Antibody Fv against a DUF2384 domain-containing protein: edits at the heavy and light chain interface

The surface covered by this binder joins a helical face, part greasy and part acidic, to two loop stretches near the ends of the target chain. The target is a DUF2384 domain-containing protein from Pseudomonadota, and the sequence shown may be one domain of it.

Target sequence: MRETLIVRAEDIRAARLCFQGARPWFRRHGLDWQAFLAEGLPSEVLAATGDAMALRVIAEAEKRAARMTGED

Starting antibody, heavy and light variable domains: VH: QVQLQQSGPEDVKPGASVKISCKASGYKETYFPPRFNWVKQSPGKGLEWLAHIGVLSLTSYNPSLKSRATLTVDKSSSTVYLELRSLTSEDSSVYYCARVFLTNLNNFMDYWGQGTTVTVSS VL: DIVMTQTPSSLPVSLGDQASISCRSSQSLLKSNGNNFLEWYLQKPGQSPKLLIYKASNRASGVPDRFSGSGSGTDFTLKISRVEAEDLGIYYCFQIRKRPQTFGAGTKLELK

The predicted pose of the binder on its target:
């Protein structure tokens, strides 16, 4: 199994988006909001939606991962 | 399965600019761009990290480039470009693009293009 | 900038020899999470570089177990337990701890 970049709820907040908007967005795309809060989701799943706001959240997840995997 | 195909050799005069392409294929994702580094290899001097481009086309450059480089993306063709301006003989090198594999645990260059030779001669 | 110093610059070997390549960094590559952000790449003649080792000691997918990485902080080693012809080329260490990310000058593994 290959490791993936996991997007978490904190990445939504870092992108300056709120949960009140994110929850119905998850529903519209068939994504489980409660599972996301608990475990996060692979970035590929969010990217597959093609949504510009998903890309903003993924960009924040990348900044977080870069700090965790090398850079200060 | 991921493949990075770079543009062919460039033979240019000092002061000119070049634009090197790196076309990515073999992705199963419905969205581009992934993350890339550019790496320079000078004859006898080894490897030098030049620049990074990531999601939302966010870029970072080695100061050694002295603001002479620009990375851009064409999402429709899955192609990343490195433009180098005001070339000198010191820019004569092989230039590589490499995909950055980034997860919560790992960060490395897992696929490399074949390289593009740039020769700057008067 | 973090300076990466590789020794030796050239390492002549016979097939079947054990080989050892040193890489030293001017600043610690160890982060508070316990990981060392040091990678090893091999560039075979006429080819692009390829990843061998990440986080100092983890072999990349498809890399034979005769390759091993070790070390921490500022002092790192790549060992090849039994050199094969396909192992010849130039080995580079690479740090991702701080930008600009930097390579060592390389170590050429070549036949005697």
């Amino acid at each position: 199994m290959r490791e993936t970049l996991i997007v978490r709820a904190e990445d939504i907040r870092a992108a300056r988006l709120c949960f009140q908007g994110a929850r119905p967005w998850f529903r519209r795309h068939g994504l489980d909001w409660q599972a996301f809060l608990a475990e996060g989701l692979p970035s590929e799943v969010l990217a597959a939606t093609g949504d510009a706001m998903a890309l903003r959240v993924i960009a924040e997840a990348e900044k977080r991962a870069a700090r965790m995997t090398g850079e200060d | 399965q991921v493949q990075l195909q770079q543009s062919g050799p460039e033979d240019v005069k000092p002061g000119a600019s070049v634009k090197i392409s790196c076309k990515a294929s073999g992705y199963k994702e419905t969205y581009f761009p992934p993350r890339f580094n550019w790496v320079k290899q000078s004859p006898g001097k080894g490897l030098e990290w030049l620049a990074h481009i990531g999601v939302l086309s966010l870029t970072s450059y080695n100061p050694s480039l002295k603001s002479r480089a620009t990375l851009t993306v064409d999402k429709s063709s899955s192609t990343v470009y490195l433009e180098l301006r005001s070339l000198t003989s010191e820019d004569s090198s092989v230039y590589y693009c490499a995909r950055v594999f980034l997860t919560n645990l790992n960060n490395f260059m897992d696929y490399w293009g074949q390289g593009t030779t740039v020769t700057v001669s008067s | 900038d973090i300076v990466m110093t590789q020794t030796p610059s050239s390492l002549p070997v016979s097939l079947g020899d054990q080989a050892s390549i040193s890489c030293r960094s001017s600043q610690s590559l160890l982060k508070s999470n316990g990981n060392n952000f040091l990678e090893w790449y091999l560039q075979k003649p006429g080819q692009s570089p390829k990843l061998l080792i990440y986080k100092a000691s983890n072999r990349a997918s498809g890399v034979p177990d005769r390759f091993s990485g070790s070390g921490s902080g500022t002092d790192f080693t790549l060992k090849i337990s039994r050199v094969e012809a396909e192992d010849l080329g130039i080995y580079y260490c690479f740090q991702i701890r701080k930008r600009p990310q930097t390579f060592g000058a390389g170590t050429k593994l070549e036949l005697k």

Numbering runs sequentially along each chain as shown, not by an antibody scheme. On the target, A47, L55, A59 and A65 offer small or greasy helical contacts, with E62 as an acid among them. E3, T4 and I6 form one loop edge; G70, E71 and D72 form the other. In the starting model the heavy chain covers the helices and the first loop, while the light chain holds the second. Structures and binding outcomes alike are a prediction model's reasonable guesses; nothing here has been measured.

1. The first mutant carries heavy L102S. L102 sits in CDR-H3 and packs against target E62 and A65. Consequence of L102S: strongly weakened predicted binding. The starting design remains the baseline. The model finds no dependable placement for S102. Serine is smaller and more polar than leucine, so the likely reason is lost greasy packing beside A65.

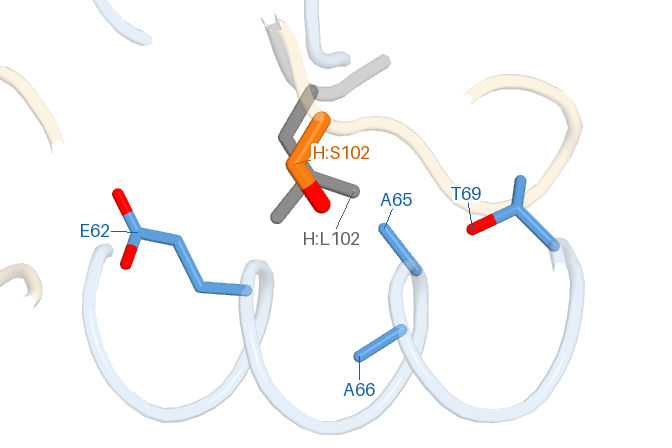
Heavy L102S laid onto the earlier design's pose, with the old side chain gray, the new one orange and target residues E62, A65, A66 and T69 blue. The close-ups each come from a single predicted structure, whose polar contacts are dashed; some don't hold up in repeat predictions, and the text doesn't count them.

2. This mutant carries heavy L105Q, also in CDR-H3. L105 only grazes target T69. L105Q was evaluated for its effect on binding to the target, and the predicted call is favorable. Q105 joins the baseline. Its contact with T69 is just as slight as before, so the contacts don't account for the gain; a polar side chain may simply suit this marginal spot better than a greasy one.

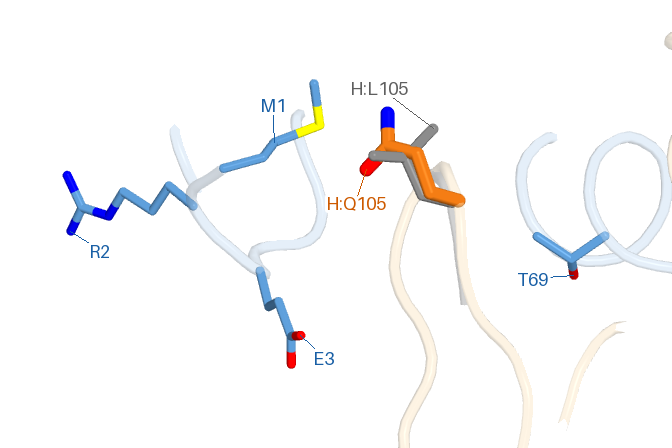
Heavy L105Q, shown with target residues M1, R2, E3 and T69.

3. Two edits come together: heavy Y31N in CDR-H1 and light F37P in CDR-L1. Y31 packs on target A47, and F37 on T69 and G70. The double mutant should, by prediction, bind the target more tightly than the baseline, and both edits are carried forward. Yet N31 makes no lasting contact, P37 keeps only the packing on G70, and light R97 loses its hydrogen bond to the G70 backbone. The contacts don't explain the gain, nor does this mutant show which edit supplies it.

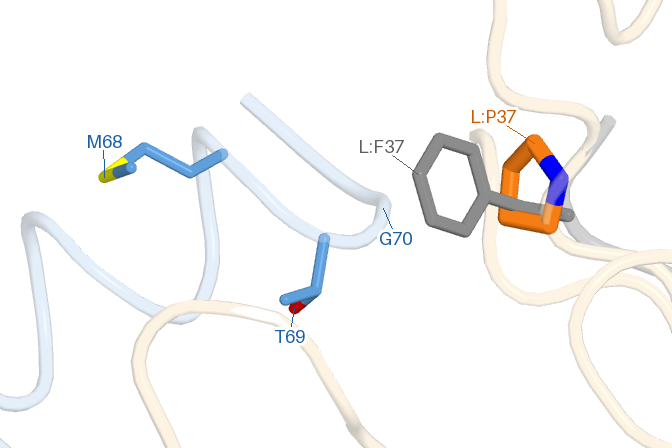
Light F37P, shown with target residues M68, T69 and G70.

4. Heavy N104V in CDR-H3 is paired with light K98D in CDR-L3. The N104 side chain hydrogen-bonds to the backbone of target I6, while K98 lightly brushes E71. The modeled complex suggests that the pair, versus the baseline, greatly loosens binding to the target. The baseline stands. Neither new residue is placed with confidence. Valine's side chain cannot make the hydrogen bond that asparagine made, a plausible cause, but K98D comes along and the two costs cannot be separated.

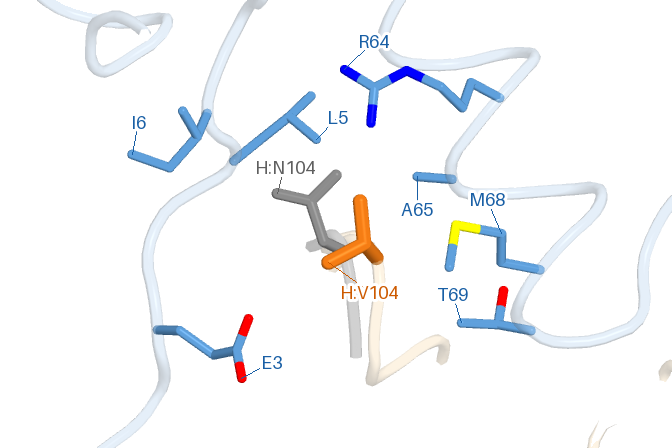
Heavy N104V, shown with target residues E3, L5, I6, R64, A65, M68 and T69.

5. Heavy Q105Y returns to the CDR-H3 position where Q105 lightly meets target T69. If Q105Y were made, binding of this binder to the target would probably be about the same. The baseline keeps Q105. Y105 also meets T69 only lightly. With so little contact either way, this position probably tolerates a change in size and aromaticity.

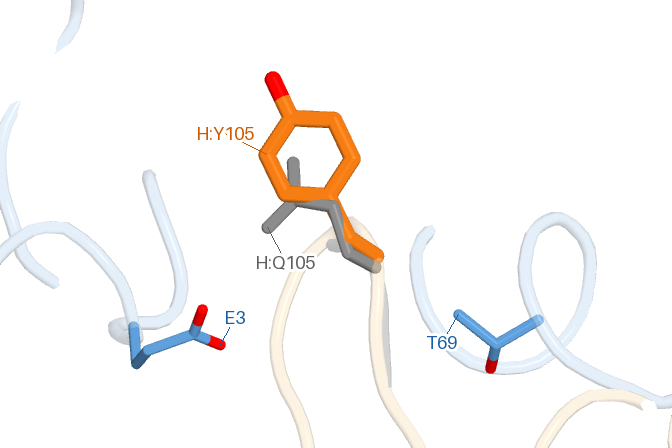
Heavy Q105Y, shown with target residues E3 and T69.

6. This mutant combines heavy V55K in CDR-H2 with heavy T103Y in CDR-H3. V55 packs on target A59 and E62, and its backbone hydrogen-bonds to E62. T103 packs on E3 and T4 and hydrogen-bonds to E3. Against the baseline, the pair likely loses on binding by a wide margin, so neither edit is kept. The model gives no trustworthy position for K55 or Y103. Both are much larger than the residues they replace, so crowding is a reasonable inference, though the pair doesn't show where it matters most.

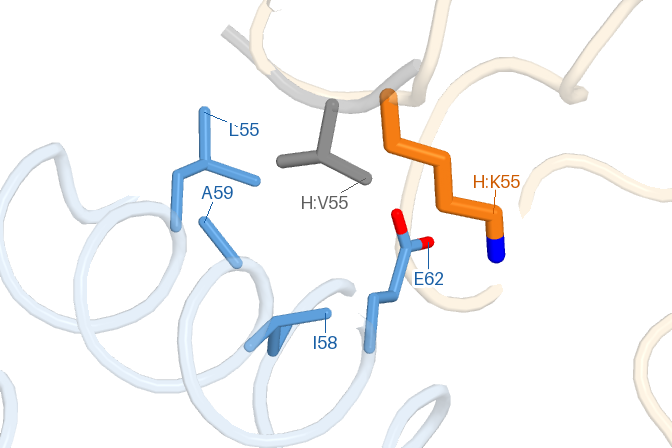
Heavy V55K laid onto the earlier design's pose, with target residues L55, I58, A59 and E62.

7. Heavy R35H changes a CDR-H1 residue that packs on target E62 and forms a salt bridge with it. Consequence of R35H: weakened predicted binding, and R35 stays in the baseline. H35 still packs on E62 and hydrogen-bonds to it, but the salt bridge is gone, and heavy L56 no longer packs on A59. A weaker hold on E62 may contribute, though these contacts alone don't settle the cause.

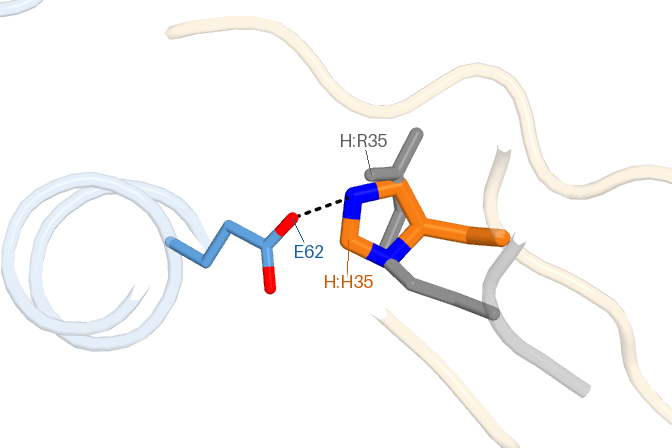
Heavy R35H, shown with target residue E62.

8. Heavy T30D in CDR-H1 arrives with light I96E in CDR-L3. T30 has no lasting target contact. I96 packs on G70 and shares a backbone-to-backbone hydrogen bond with E71. The pair was evaluated for its effect on binding to the target, and the predicted call is strongly unfavorable. The baseline is unchanged. D30 does gain a salt bridge with target R2, and heavy P33 now packs on I58. E96 keeps the backbone hydrogen bond but loses the packing on G70. Placing another acid near E71 and D72 may be the problem, but T30D is not cleared by this test.

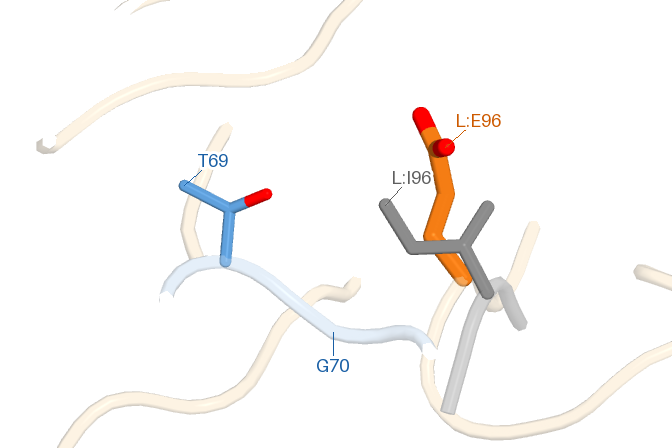
Light I96E, shown with target residues T69 and G70.

9. Two CDR-L1 edits are made together: light N33F and light P37R. The N33 side chain hydrogen-bonds to the backbone of target M68, and P37 packs on G70. The double mutant should, by prediction, bind the target far less tightly than the baseline, which is retained. Neither F33 nor R37 settles into a reliable position. Phenylalanine's side chain cannot replace asparagine's hydrogen bond, which may explain part of the loss; the share due to P37R is unknown.

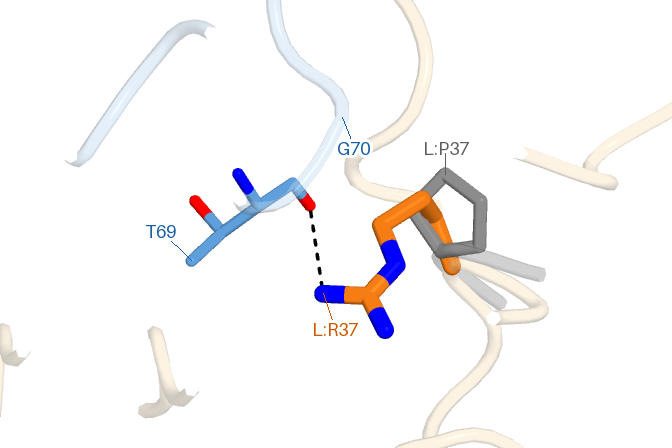
Light P37R, shown with target residues T69 and G70.

10. Heavy N107F in CDR-H3 is joined by light R97K in CDR-L3. N107 packs on target T69 and hydrogen-bonds to it; R97 forms a salt bridge with D72. The modeled complex suggests that the pair, versus the baseline, loosens binding to the target by a large amount. Both old residues stay. The model cannot place F107 or K97 securely. Lysine keeps the positive charge of arginine, so the bulky, nonpolar F107 is the more obvious suspect, but nothing here isolates it.

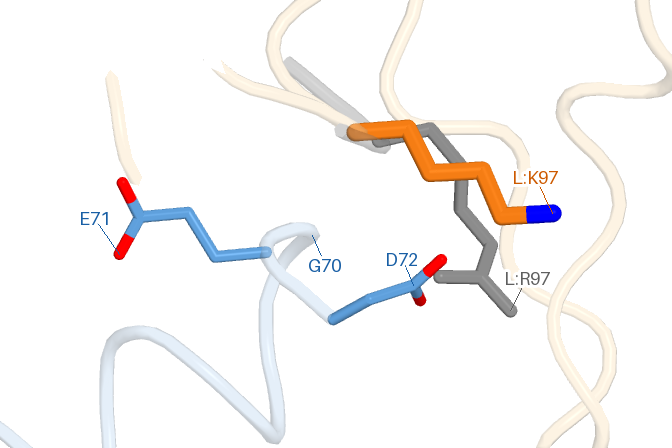
Light R97K, shown with target residues G70, E71 and D72.

11. Heavy T103V is tested alone. T103, in CDR-H3, hydrogen-bonds to target E3 and packs on E3 and T4. If T103V were made, binding of this binder to the target would probably be badly compromised, so T103 remains. V103 has no dependable pose. Valine is close to threonine in size but lacks its hydroxyl, which suggests that the hydrogen bond to E3 matters more here than bulk.

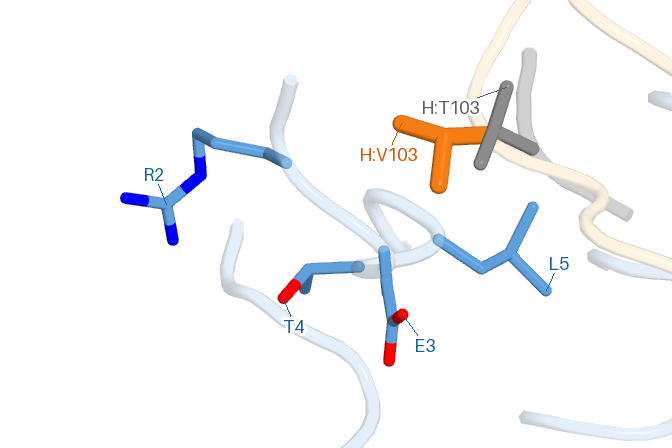
Heavy T103V, shown with target residues R2, E3, T4 and L5.

12. Heavy T103I comes with light R97K. The old contacts are those just described: T103 with target E3 and T4, and R97 with D72. Against the baseline, the pair likely loses on binding, again by a large margin, and neither edit is kept. I103 and K97 are both poorly resolved in the model. Isoleucine, like valine, has no hydroxyl to offer E3, so it probably contributes. Whether R97K does harm by itself remains open.

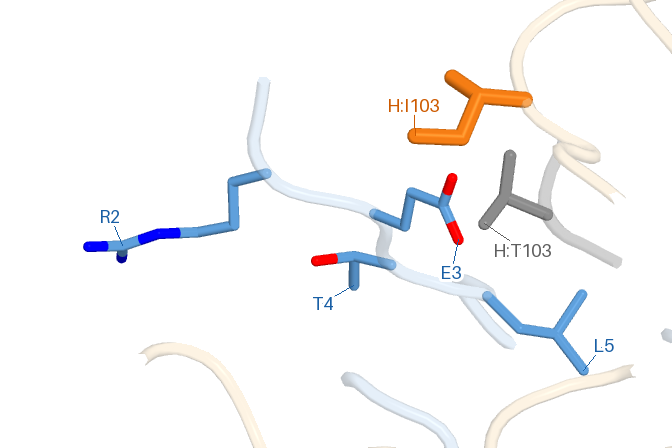
Heavy T103I, shown with target residues R2, E3, T4 and L5.

13. Heavy L58I is a small change in CDR-H2, where L58 makes only light contact with target A59 and K63. Consequence of L58I: strengthened predicted binding. I58 enters the baseline. It still brushes A59 but no longer K63, and heavy L56 loses its packing on A59. No contact accounts for the gain; a slightly better fit of the branched side chain within the loop is only a possibility.

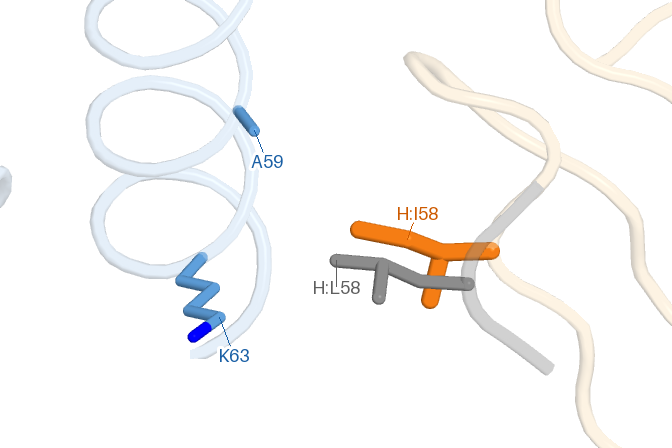
Heavy L58I, shown with target residues A59 and K63.

14. Heavy I58L reverses the previous edit and is combined with light P37K in CDR-L1. I58 lightly touches target A59, and P37 packs on G70. The pair was evaluated for its effect on binding to the target, and the predicted call is strongly unfavorable. The baseline keeps I58 and P37. Neither L58 nor K37 is confidently placed. Since L58 was present in earlier baselines, the long, charged K37 may carry much of the cost, though it is not tested alone.

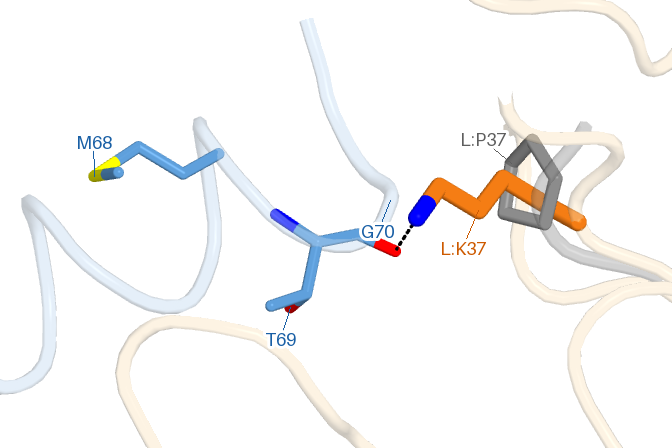
Light P37K, shown with target residues M68, T69 and G70.

15. Heavy N31D and heavy R35I both fall in CDR-H1. The N31 backbone hydrogen-bonds to target E44; R35 packs on E62 and forms a salt bridge with it. The double mutant should, by prediction, bind the target more tightly than the baseline, and both edits are adopted. D31 forms a salt bridge with R2, heavy T30 hydrogen-bonds to R2, and heavy F32 packs on S43. I35 still packs on E62 without the salt bridge. On the debit side, heavy K28 lies near the like-charged R2, and light I96 stops packing on G70. The opposite charges of D31 and R2 offer a likely reason for the gain, but R35I's share is not isolated.

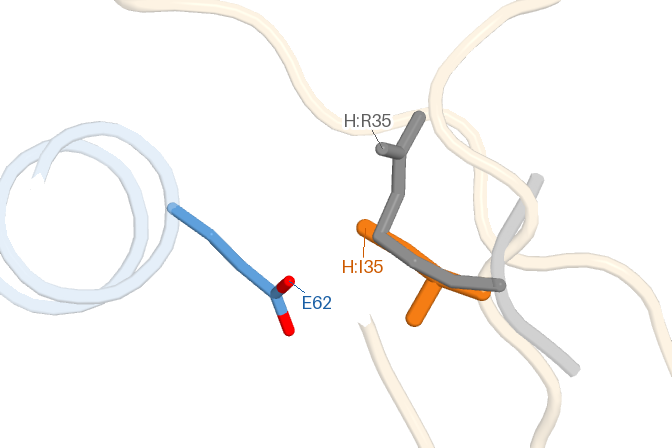
Heavy R35I, shown with target residue E62.

16. Light I96F enlarges a CDR-L3 residue that lightly touches target T69, G70 and E71. The modeled complex suggests that I96F, versus the baseline, loosens binding to the target, so I96 stays. F96 packs on G70 and shares a backbone-to-backbone hydrogen bond with E71. Elsewhere, heavy V55 loses its packing on L55 and heavy N104 its packing on M68. The larger aromatic ring may gain locally while disturbing the heavy chain's fit.

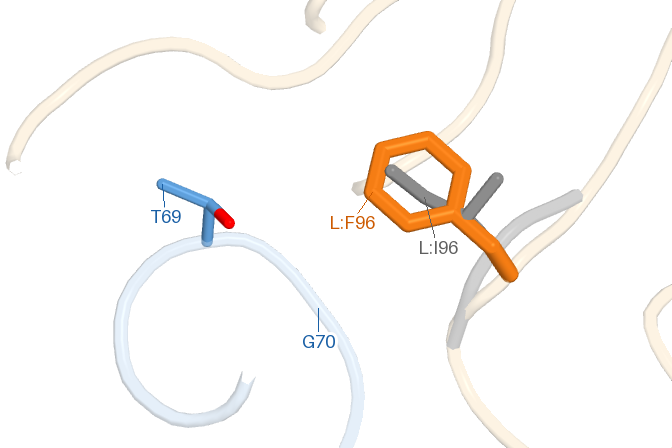
Light I96F, shown with target residues T69 and G70.

The overall best is the baseline set by mutant 15. It differs from the start by heavy Y31D, R35I, L58I and L105Q and light F37P, and its predicted binding is far better than that of the starting design.

Final antibody, heavy and light variable domains: VH: QVQLQQSGPEDVKPGASVKISCKASGYKETDFPPIFNWVKQSPGKGLEWLAHIGVLSITSYNPSLKSRATLTVDKSSSTVYLELRSLTSEDSSVYYCARVFLTNQNNFMDYWGQGTTVTVSS VL: DIVMTQTPSSLPVSLGDQASISCRSSQSLLKSNGNNPLEWYLQKPGQSPKLLIYKASNRASGVPDRFSGSGSGTDFTLKISRVEAEDLGIYYCFQIRKRPQTFGAGTKLELK

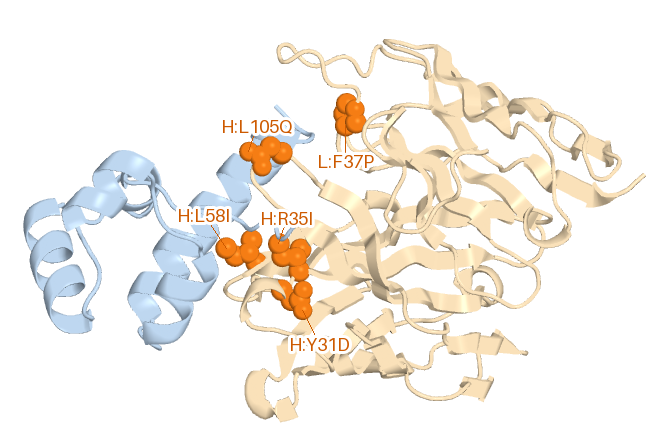
The whole final complex, with the target pale blue, the binder pale orange and the side chains that differ from the start as orange spheres.

What this target wants, as far as the predictions favor anything, is a greasy heavy chain center with polar and charged contacts around it. Heavy L102 should stay large and nonpolar against E62 and A65. Heavy V55 and L56 supply packing over L55 and A59, and a lysine at 55 is a poor prospect, though it was tried only alongside T103Y. Heavy T103 deserves the most protection: valine alone is predicted to be very costly, and a small side chain with a hydroxyl suits E3 and T4.

Heavy N104 and N107 and light N33 are best left as hydrogen-bonding asparagines, with the caution that their replacements were all tested in pairs. At the loop edge, an acid at heavy 31 suits R2. Heavy 35 can apparently give up its salt bridge with E62 when isoleucine arrives with D31, whereas histidine alone is unfavorable.

On the light chain, K31, R97 and R99 answer the acids E71 and D72. Lysine at 97 failed only in company, so arginine is the safer choice, not a proven need. Compact P37 is favored beside G70 over long, charged side chains, again from paired edits. At I96, avoid phenylalanine and be wary of glutamate. Heavy 58 and 105 show that positions with little direct contact can still shift the prediction, for reasons the contacts don't reveal.